# Side-chain swaps in an antibody against an Azospirillum regulator

The antibody covers a stretch of helices and loops on a helix-turn-helix transcriptional regulator from Azospirillum, a surface that mixes hydrophobic side chains, charged groups and exposed backbone.

Target sequence: MSALTTRLRCRMDFLGLGVDETAVRVGVRYKVFSRYIAGTAKQNLHPDRFIRLCTVLAVTPDQAFGLAPMPGVDSDAPSDPDTCVSERIRASLSVLDASALRLAADLLESVAKGSVVQGVASHEVS

Starting antibody Fv: VH: QVQLQQPGSELVRPGASVKLSCKASGYDITFHAVHWVKQRPGQGLEWIGNIYAFDDKINYNEKFKRKATLTVDTSSNTAYMELSSLTSEDSAVYFCTVLNGEYWGQGTSVTVSS VL: DVVMTQTPLSLPVSLGDQASISCRSSQSVLNSKGDTLLHWYLQKPGQSPKLLIYKVSRRFSGVPDRFSGSGSGTDFTLKISRVEAEDLGVYFCSQGTHLPITFGGGTKLEIK

Predicted structure:
């Protein structure tokens, strides 16, 4: 359901990378990555794993989030009805350092999926 | 953005060897194959082979197996192809390409002069 | 080796014409994952090839919508709905399913 993971799957498809190959290169367990990329995971990737995923897919976080075109995924298709909102997001992200971009990625992912995963994870005590 | 830098030209003598470079920027060469392609003047494209730094895997077109040697230096983000025992048939432009043809170097023109 | 046969070898056109280029493979280029790794490139004089169409029909980013790809099995076609001056050059198809990777012989799109 996440637009982010849909874009990342399309990029993987363009590159010819399977889920198992990508999980190995990102350094995440197959089952964890498989659920994440399918859009069925309750939890986001840790920010450093997400940045590594972008590196493995040869894209920037901007491209992953749809703030810049992703080669092999996006076209130069005509007009976007919410171009103003998209440009505001793009401008805001362009001034962030890597640490802040990781936080922004977590926030955007949480908004797209909701906050249920955080509640469940923090409730679990040994 | 991703760029692949290749030297513009190389002039070499018959029987010698030449080592061609393909320096990547904006992209980590470790995670995807680097492909090498030969094009003689006014002619089509021939795939020489590819190299996967992450898996240490190299595939050669049989036609080039005794001609070309592919390596990668991940610390400098640079792929190399060495061509040996050069003849006039090796005079061509040699391209590197990555990410399933998403990016191509500008090509190195190799001229083997007698 | 998979032989990729392009026709025609030369395609003279007037600006604004429709152009159609054929690529035939000597065997299926469908891989075990269900992808047909048939790609189209344009090479302008003095330049490196540029990706136009990947996996038969998927238009690469930045490629104008007047370019379209189609086909199945062993027969593939690239179409240009209205040729512009920037479209002139040599077109190549390629297959990436079987090693060695192979290319068609090229089709030169040129002005009449």
């Amino acid at each position: 359901m996440s637009a982010l993971t849909t874009r990342l799957r399309c990029r993987m498809d363009f590159l010819g990378l399977g889920v198992d190959e990508t999980a190995v290169r990102v350094g995440v367990r197959y089952k964890v990555f498989s659920r994440y990329i399918a859009g069925t995971a309750k939890q986001n990737l840790h920010p450093d794993r997400f940045i590594r995923l972008c590196t493995v897919l040869a894209v920037t976080p901007d491209q992953a989030f749809g703030l810049a075109p992703m080669p092999g995924v996006d076209s130069d298709a005509p007009s976007d009805p919410d171009t103003c909102v998209s440009e505001r997001i793009r401008a805001s992200l362009s001034v962030l350092d890597a640490s802040a971009l990781r936080l922004a990625a977590d926030l955007l992912e949480s908004v797209a999926k909701g906050s249920v995963v955080q509640g469940v994870a923090s409730h679990e005590v040994s | 953005q991703v760029q692949l830098q290749q030297p513009g030209s190389e002039l070499v003598r018959p029987g010698a060897s030449v080592k061609l470079s393909c320096k990547a920027s904006g992209y980590d060469i470790t995670f995807h194959a680097v492909h090498w392609v030969k094009q003689r003047p006014g002619q089509g494209l021939e795939w020489i082979g590819n190299i996967y730094a992450f898996d240490d895997k190299i595939n050669y077109n049989e036609k080039f197996k005794r001609k070309a040697t592919l390596t990668v230096d991940t610390s400098s983000n640079t792929a190399y192809m060495e061509l040996s025992s050069l003849t006039s048939e090796d005079s061509a432009v040699y391209f590197c390409t990555v990410l399933n043809g998403e990016y191509w170097g500008q090509g190195t023109s190799v001229t083997v002069s007698s | 080796d998979v032989v990729m046969t392009q026709t025609p070898l030369s395609l003279p056109v007037s600006l604004g014409d429709q152009a159609s280029i054929s690529c035939r493979s000597s065997q299926s280029v469908l891989n075990s994952k269900g992808d047909t790794l048939l790609h189209w490139y344009l090479q302008k004089p003095g330049q490196s090839p540029k990706l136009l169409i990947y996996k038969v029909s998927r238009r690469f980013s930045g490629v104008p919508d007047r370019f379209s790809g189609s086909g199945s099995g062993t027969d593939f076609t690239l179409k240009i709905s209205r040729v512009e001056a920037e479209d002139l050059g040599v077109y190549f198809c390629s297959q990436g399913t079987h090693l060695p990777i192979t290319f068609g012989g090229g089709t030169k799109l040129e002005i009449k």

All structures and effects here come from a prediction model, with no binding measured. Numbering runs sequentially along each chain, and antibody residues are marked heavy-chain or light-chain. Each variant is compared with the parent, the best design so far.

## Heavy-chain F54L

Heavy-chain Phe54 rests against target Val24 and Arg25. Could leucine give a tighter hold?

No, the predicted hold stays similar, and the parent stands. Leucine loses Val24 but keeps Arg25, suggesting that an aromatic ring is not essential.

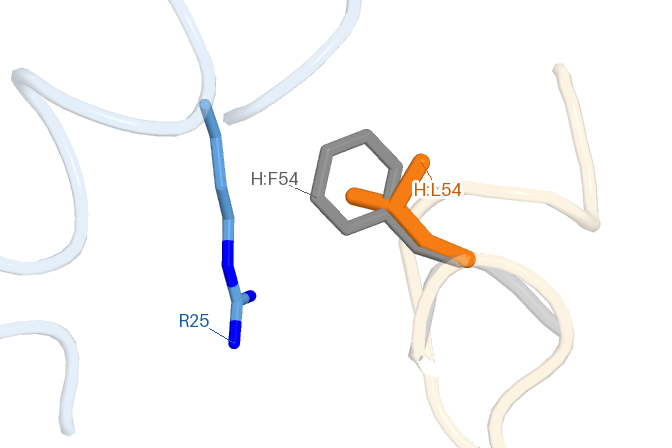
Heavy-chain F54L beside target Arg25, with the old side chain gray, the new one orange and the target blue. In every panel, a dashed line is a polar contact in that particular model; the discussion ignores those that don't recur across predictions.

## Heavy-chain D28W

Heavy-chain Asp28 only grazes target Thr55. Is tryptophan worth trying?

Probably not: predicted binding falls sharply, and the swap is dropped. The model cannot place this variant reliably. A bulky ring may suit this edge poorly, though the contacts do not show why.

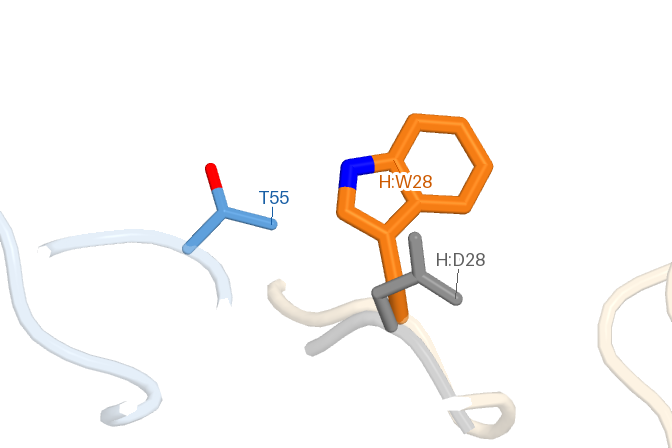
Heavy-chain D28W with target Thr55.

## Heavy-chain F54I/light-chain Y54H

Heavy-chain Phe54 touches target Val24 and Arg25, while light-chain Tyr54 lies against target Phe14 and Gly72 and hydrogen-bonds to the latter's backbone. Suppose they become isoleucine and histidine: what happens to binding?

It is expected to weaken, so neither swap stays. The binding arrangement becomes uncertain, and either change could be responsible.

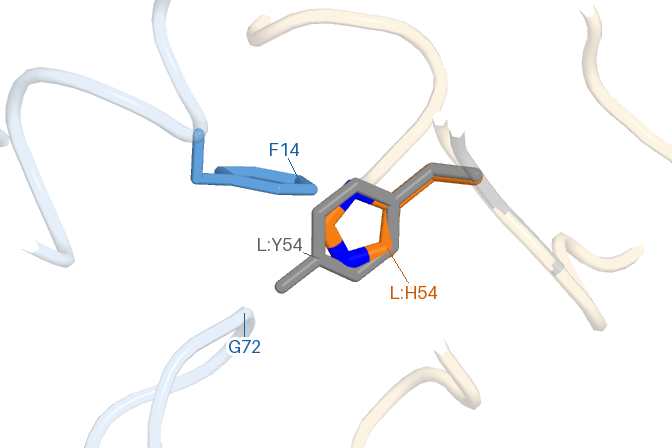
Light-chain Y54H with target Phe14 and Gly72.

## Heavy-chain H32I

Heavy-chain His32 touches target Leu15 and Leu17 and hydrogen-bonds to the backbone of target Val56. Which way does binding move with isoleucine?

Downward in the prediction, so histidine remains. No dependable pose emerges. Isoleucine might seem to suit the neighboring leucines, but its side chain cannot form the hydrogen bond.

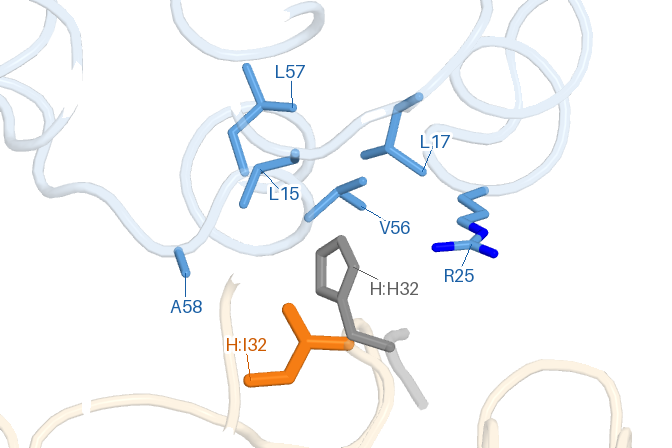
Heavy-chain H32I with target Leu15, Leu17 and Val56.

## Heavy-chain A53P

Heavy-chain Ala53, in CDR-H2, has no lasting contact with the target. Could proline tighten the hold?

Yes, a tighter hold is predicted, and this variant becomes the parent. Proline makes no lasting contact either, so contacts do not explain the gain. Its ring may steady the loop by restricting the backbone.

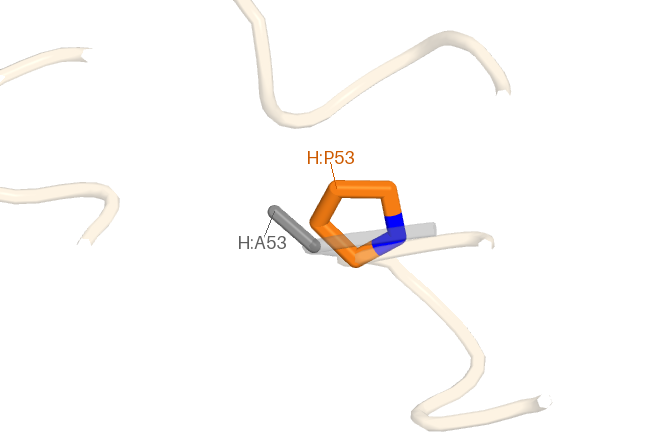
Heavy-chain A53P, with no target residue near enough to draw.

## Heavy-chain D55Y

Heavy-chain Asp55 forms a salt bridge with target Arg25. Is tyrosine a worthwhile swap?

Probably not; a steep fall in binding is predicted, and aspartate stays. The antibody's placement becomes doubtful, plausibly because neutral tyrosine cannot balance the arginine's charge.

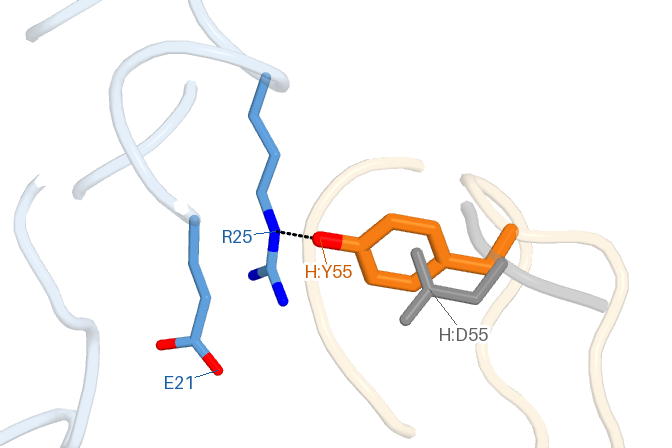
Heavy-chain D55Y with target Glu21 and Arg25.

## Heavy-chain F54L/N100S

Heavy-chain Phe54 meets target Val24 and Arg25. Heavy-chain Asn100 touches target Leu15 and hydrogen-bonds to the backbone there and at target Phe14. What if leucine and serine replace them?

Modelled binding weakens, and the parent stands. Serine reaches only Phe14, leucine only Arg25, and the salt bridge from heavy-chain Asp55 disappears, although heavy-chain Phe31 gains a backbone hydrogen bond to Arg25. F54L alone made little difference in an earlier parent, which casts suspicion on the shorter serine without isolating it.

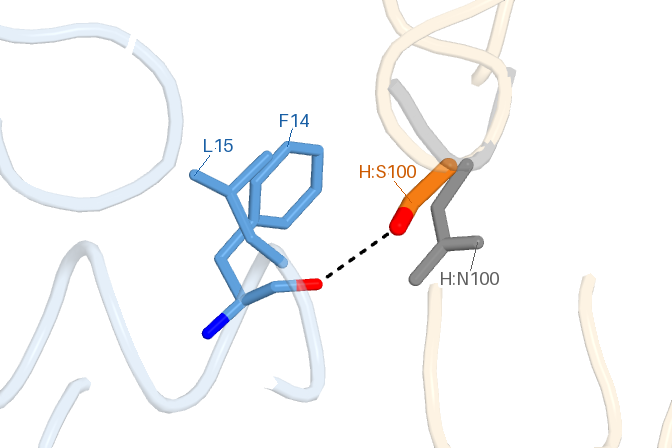
Heavy-chain N100S with target Phe14 and Leu15.

## Light-chain K33N/Y54M

Light-chain Lys33 pairs with target Glu21, while light-chain Tyr54 touches target Phe14 and hydrogen-bonds to target Gly72. In which direction do asparagine and methionine take binding?

Computed binding deteriorates, and both are discarded. Methionine still touches Phe14, but the salt bridge and hydrogen bond are gone, as is heavy-chain Asp55's pairing with target Arg25. These polar losses may matter, though the swaps cannot be judged separately.

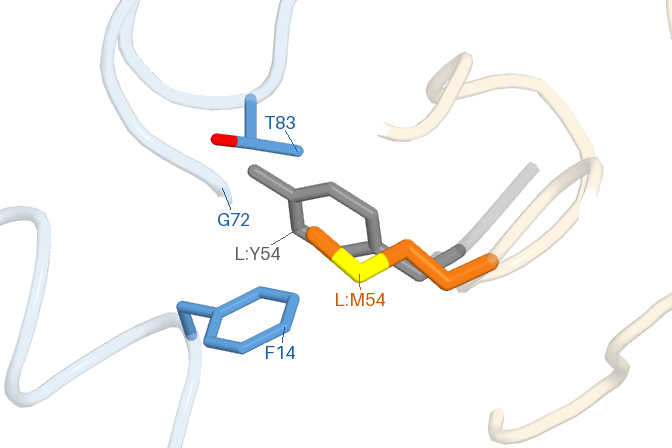
Light-chain Y54M with target Phe14, Gly72 and Thr83.

## Light-chain S61A

Light-chain Ser61 hydrogen-bonds to the backbone of target Gly72 and Asp74. Could alanine hold more tightly?

No, the model gives a looser hold, so serine stays. Alanine settles against target Pro71, and light-chain Phe60 loses touch with Gly72. The hydroxyl probably helps secure this target loop.

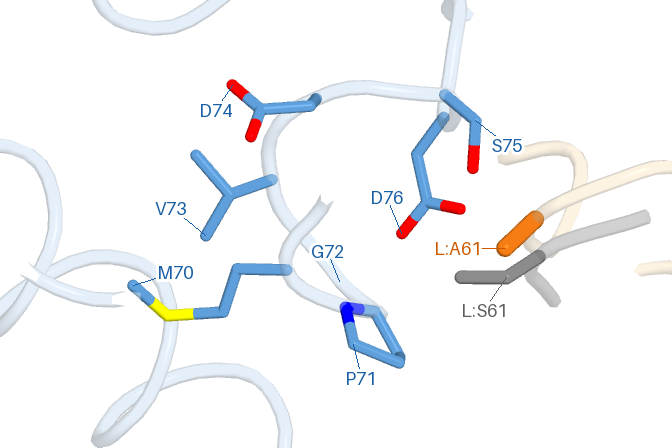
Light-chain S61A with target Pro71, Gly72 and Asp74.

## Light-chain D35N/F60W

Light-chain Asp35 sits near the similarly charged target Asp13, and light-chain Phe60 lies against target Phe14, Pro71 and Gly72. Are asparagine and tryptophan worth introducing?

Probably not; binding is predicted to fall, and neither is kept. Asparagine removes the like-charge pairing and tryptophan keeps the same partners, but light-chain Tyr54 loses its hydrogen bond to Gly72. The larger ring may crowd that spot, though neither swap is tested alone.

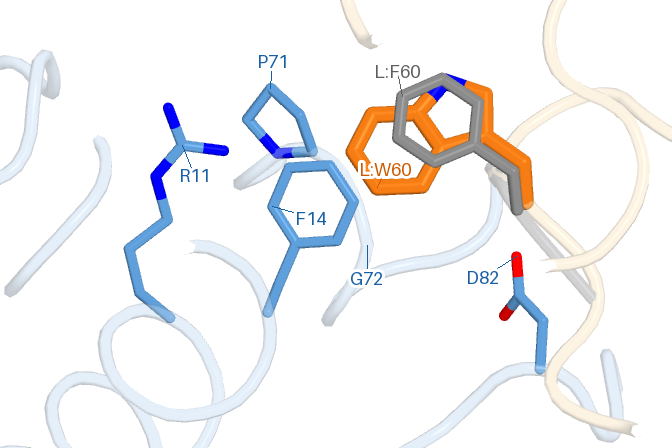
Light-chain F60W with target Phe14, Pro71 and Gly72.

## Heavy-chain H32N

In the parent, heavy-chain His32 touches target Leu15 and hydrogen-bonds to target Val56. Suppose asparagine takes its place: how does binding respond?

It is expected to improve, so H32N joins A53P in the parent. Asparagine keeps the bond to Val56's backbone, and heavy-chain Phe31 gains a backbone hydrogen bond to target Arg25, while packing on Leu15 diminishes. Considering isoleucine too, a compact hydrogen-bond donor seems more useful here than hydrophobic bulk.

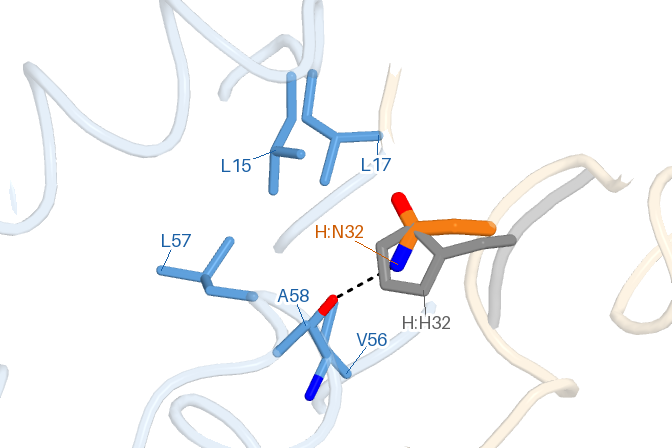
Heavy-chain H32N with target Leu15, Leu17 and Val56.

## Light-chain Y54T

Light-chain Tyr54, a framework residue, packs against target Phe14 and hydrogen-bonds to target Gly72. Which way does threonine shift binding?

Steeply downward in the model, so tyrosine stays. The pose is no longer trustworthy. Threonine has a hydroxyl but probably lacks the reach. Like histidine and methionine, it cannot reproduce tyrosine's long, hydroxyl-tipped ring.

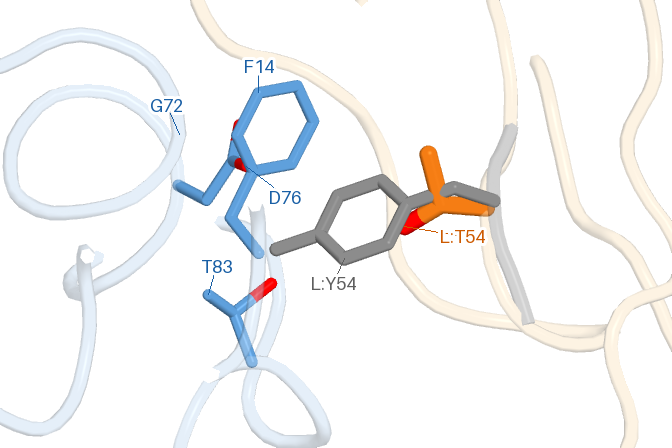
Light-chain Y54T with target Phe14 and Gly72.

## Heavy-chain N100V

Heavy-chain Asn100, in CDR-H3, hydrogen-bonds to the backbone of target Phe14. Could valine strengthen the hold?

No, the predicted hold is far looser, and asparagine remains. Valine touches target Leu15 but gives up the hydrogen bond, perhaps leaving a polar backbone group covered and unpaired.

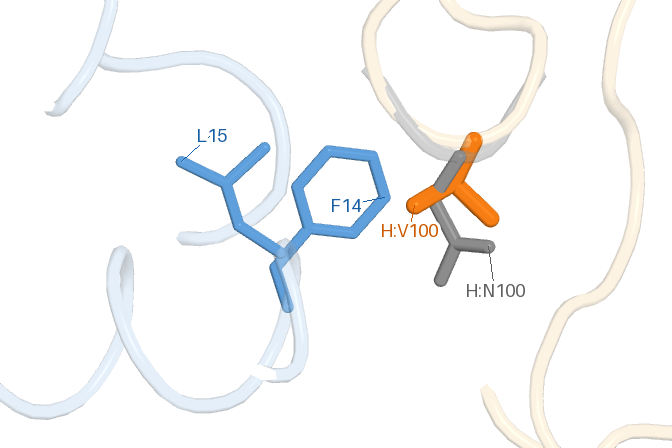
Heavy-chain N100V with target Phe14 and Leu15.

## Heavy-chain D55H

Heavy-chain Asp55 pairs with target Arg25. Would histidine be worth a try?

Probably not: computed binding drops heavily, and the parent is unchanged. As with tyrosine, no reliable arrangement is found. Both replacements remove the negative charge, the likeliest cause.

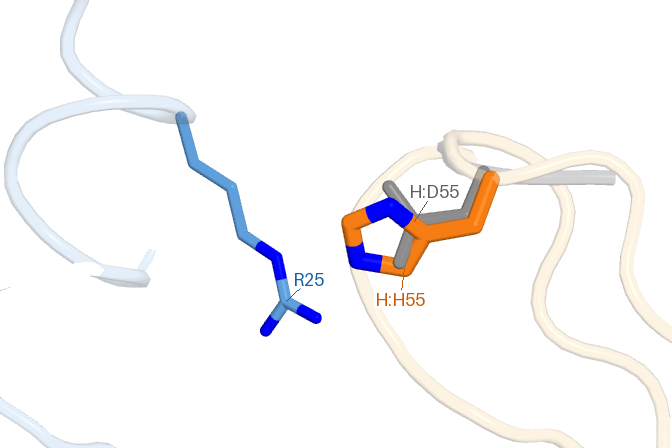
Heavy-chain D55H with target Arg25.

## Heavy-chain Y52D/light-chain G96K

Heavy-chain Tyr52 just brushes target Arg25, and light-chain Gly96 has no consistent target contact. If they become aspartate and lysine, what happens to binding?

It is predicted to improve, and both swaps enter the parent. Aspartate forms another salt bridge to Arg25, while lysine finds no steady partner on the target. The bridge is a plausible explanation, but the two contributions are not separated.

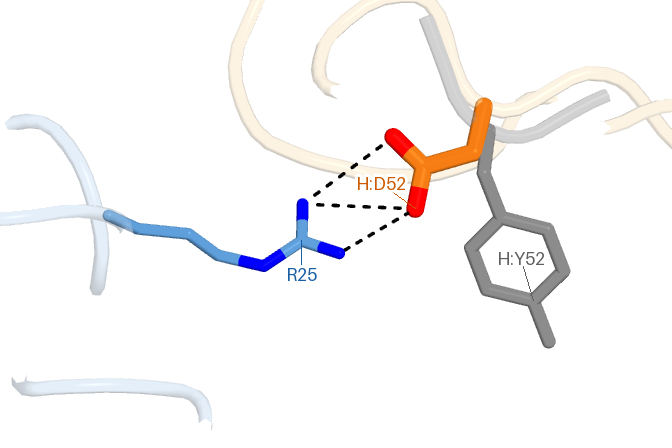
Heavy-chain Y52D with target Arg25.

## Heavy-chain F54P

Heavy-chain Phe54 still lies against target Val24 and Arg25. In which direction does proline move binding?

Sharply downward in the prediction, so phenylalanine stays. Proline touches only Arg25, and heavy-chain Asp55 loses its salt bridge. Leucine also lost Val24, at little cost, so a distorted loop is the likelier problem.

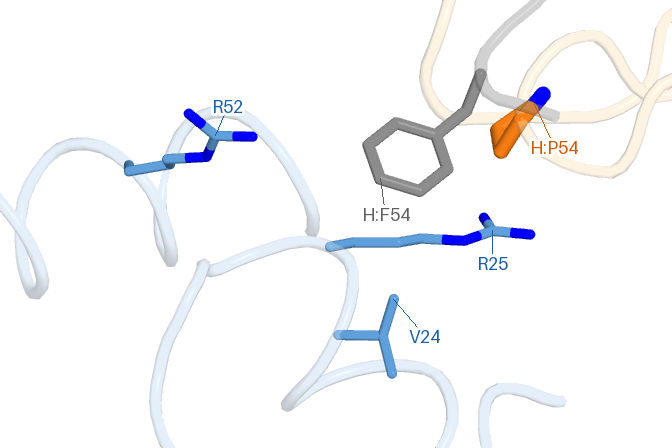
Heavy-chain F54P with target Val24, Arg25 and Arg52.

## The resulting antibody

The best design carries heavy-chain H32N/Y52D/A53P and light-chain G96K. It is predicted to bind far better than the starting antibody, with a confidently modelled interface.

Final sequence: VH: QVQLQQPGSELVRPGASVKLSCKASGYDITFNAVHWVKQRPGQGLEWIGNIDPFDDKINYNEKFKRKATLTVDTSSNTAYMELSSLTSEDSAVYFCTVLNGEYWGQGTSVTVSS VL: DVVMTQTPLSLPVSLGDQASISCRSSQSVLNSKGDTLLHWYLQKPGQSPKLLIYKVSRRFSGVPDRFSGSGSGTDFTLKISRVEAEDLGVYFCSQKTHLPITFGGGTKLEIK

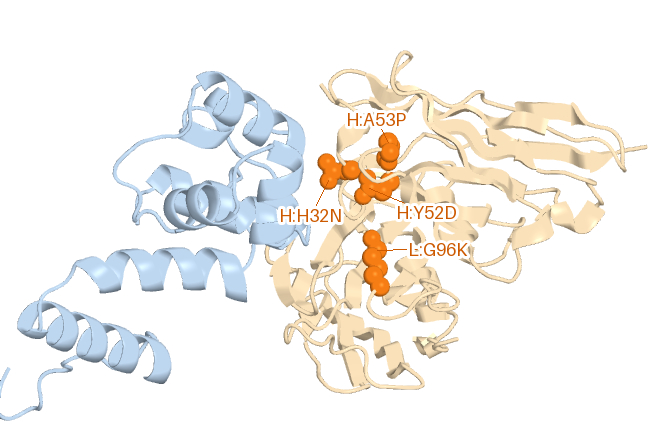
The final complex, with the target pale blue, the antibody pale orange and changed side chains as orange spheres.

## What this target wants

Around target Arg25, the predictions favor negative charge from heavy-chain Asp55, probably helped by Asp52. Between them, heavy-chain position 54 takes phenylalanine or leucine, and proline is favored at 53.

Exposed target backbone calls for well-placed hydrogen-bond donors: heavy-chain Asn32 for Val56, heavy-chain Asn100 for Phe14, light-chain Tyr54 for Gly72, and light-chain Ser61 for Gly72 and Asp74.

Light-chain Leu51, Tyr54 and Phe60 gather around target Phe14. Other contacts persist but are untested: heavy-chain Phe31 and Leu99 supply packing, heavy-chain Glu102 pairs with target Arg11, and light-chain Lys55 with target Asp13.

The predictions argue against trading those hydrogen-bond donors for hydrophobic side chains, shortening light-chain Tyr54, neutralizing heavy-chain Asp55, or placing tryptophan at heavy-chain 28 or proline at heavy-chain 54.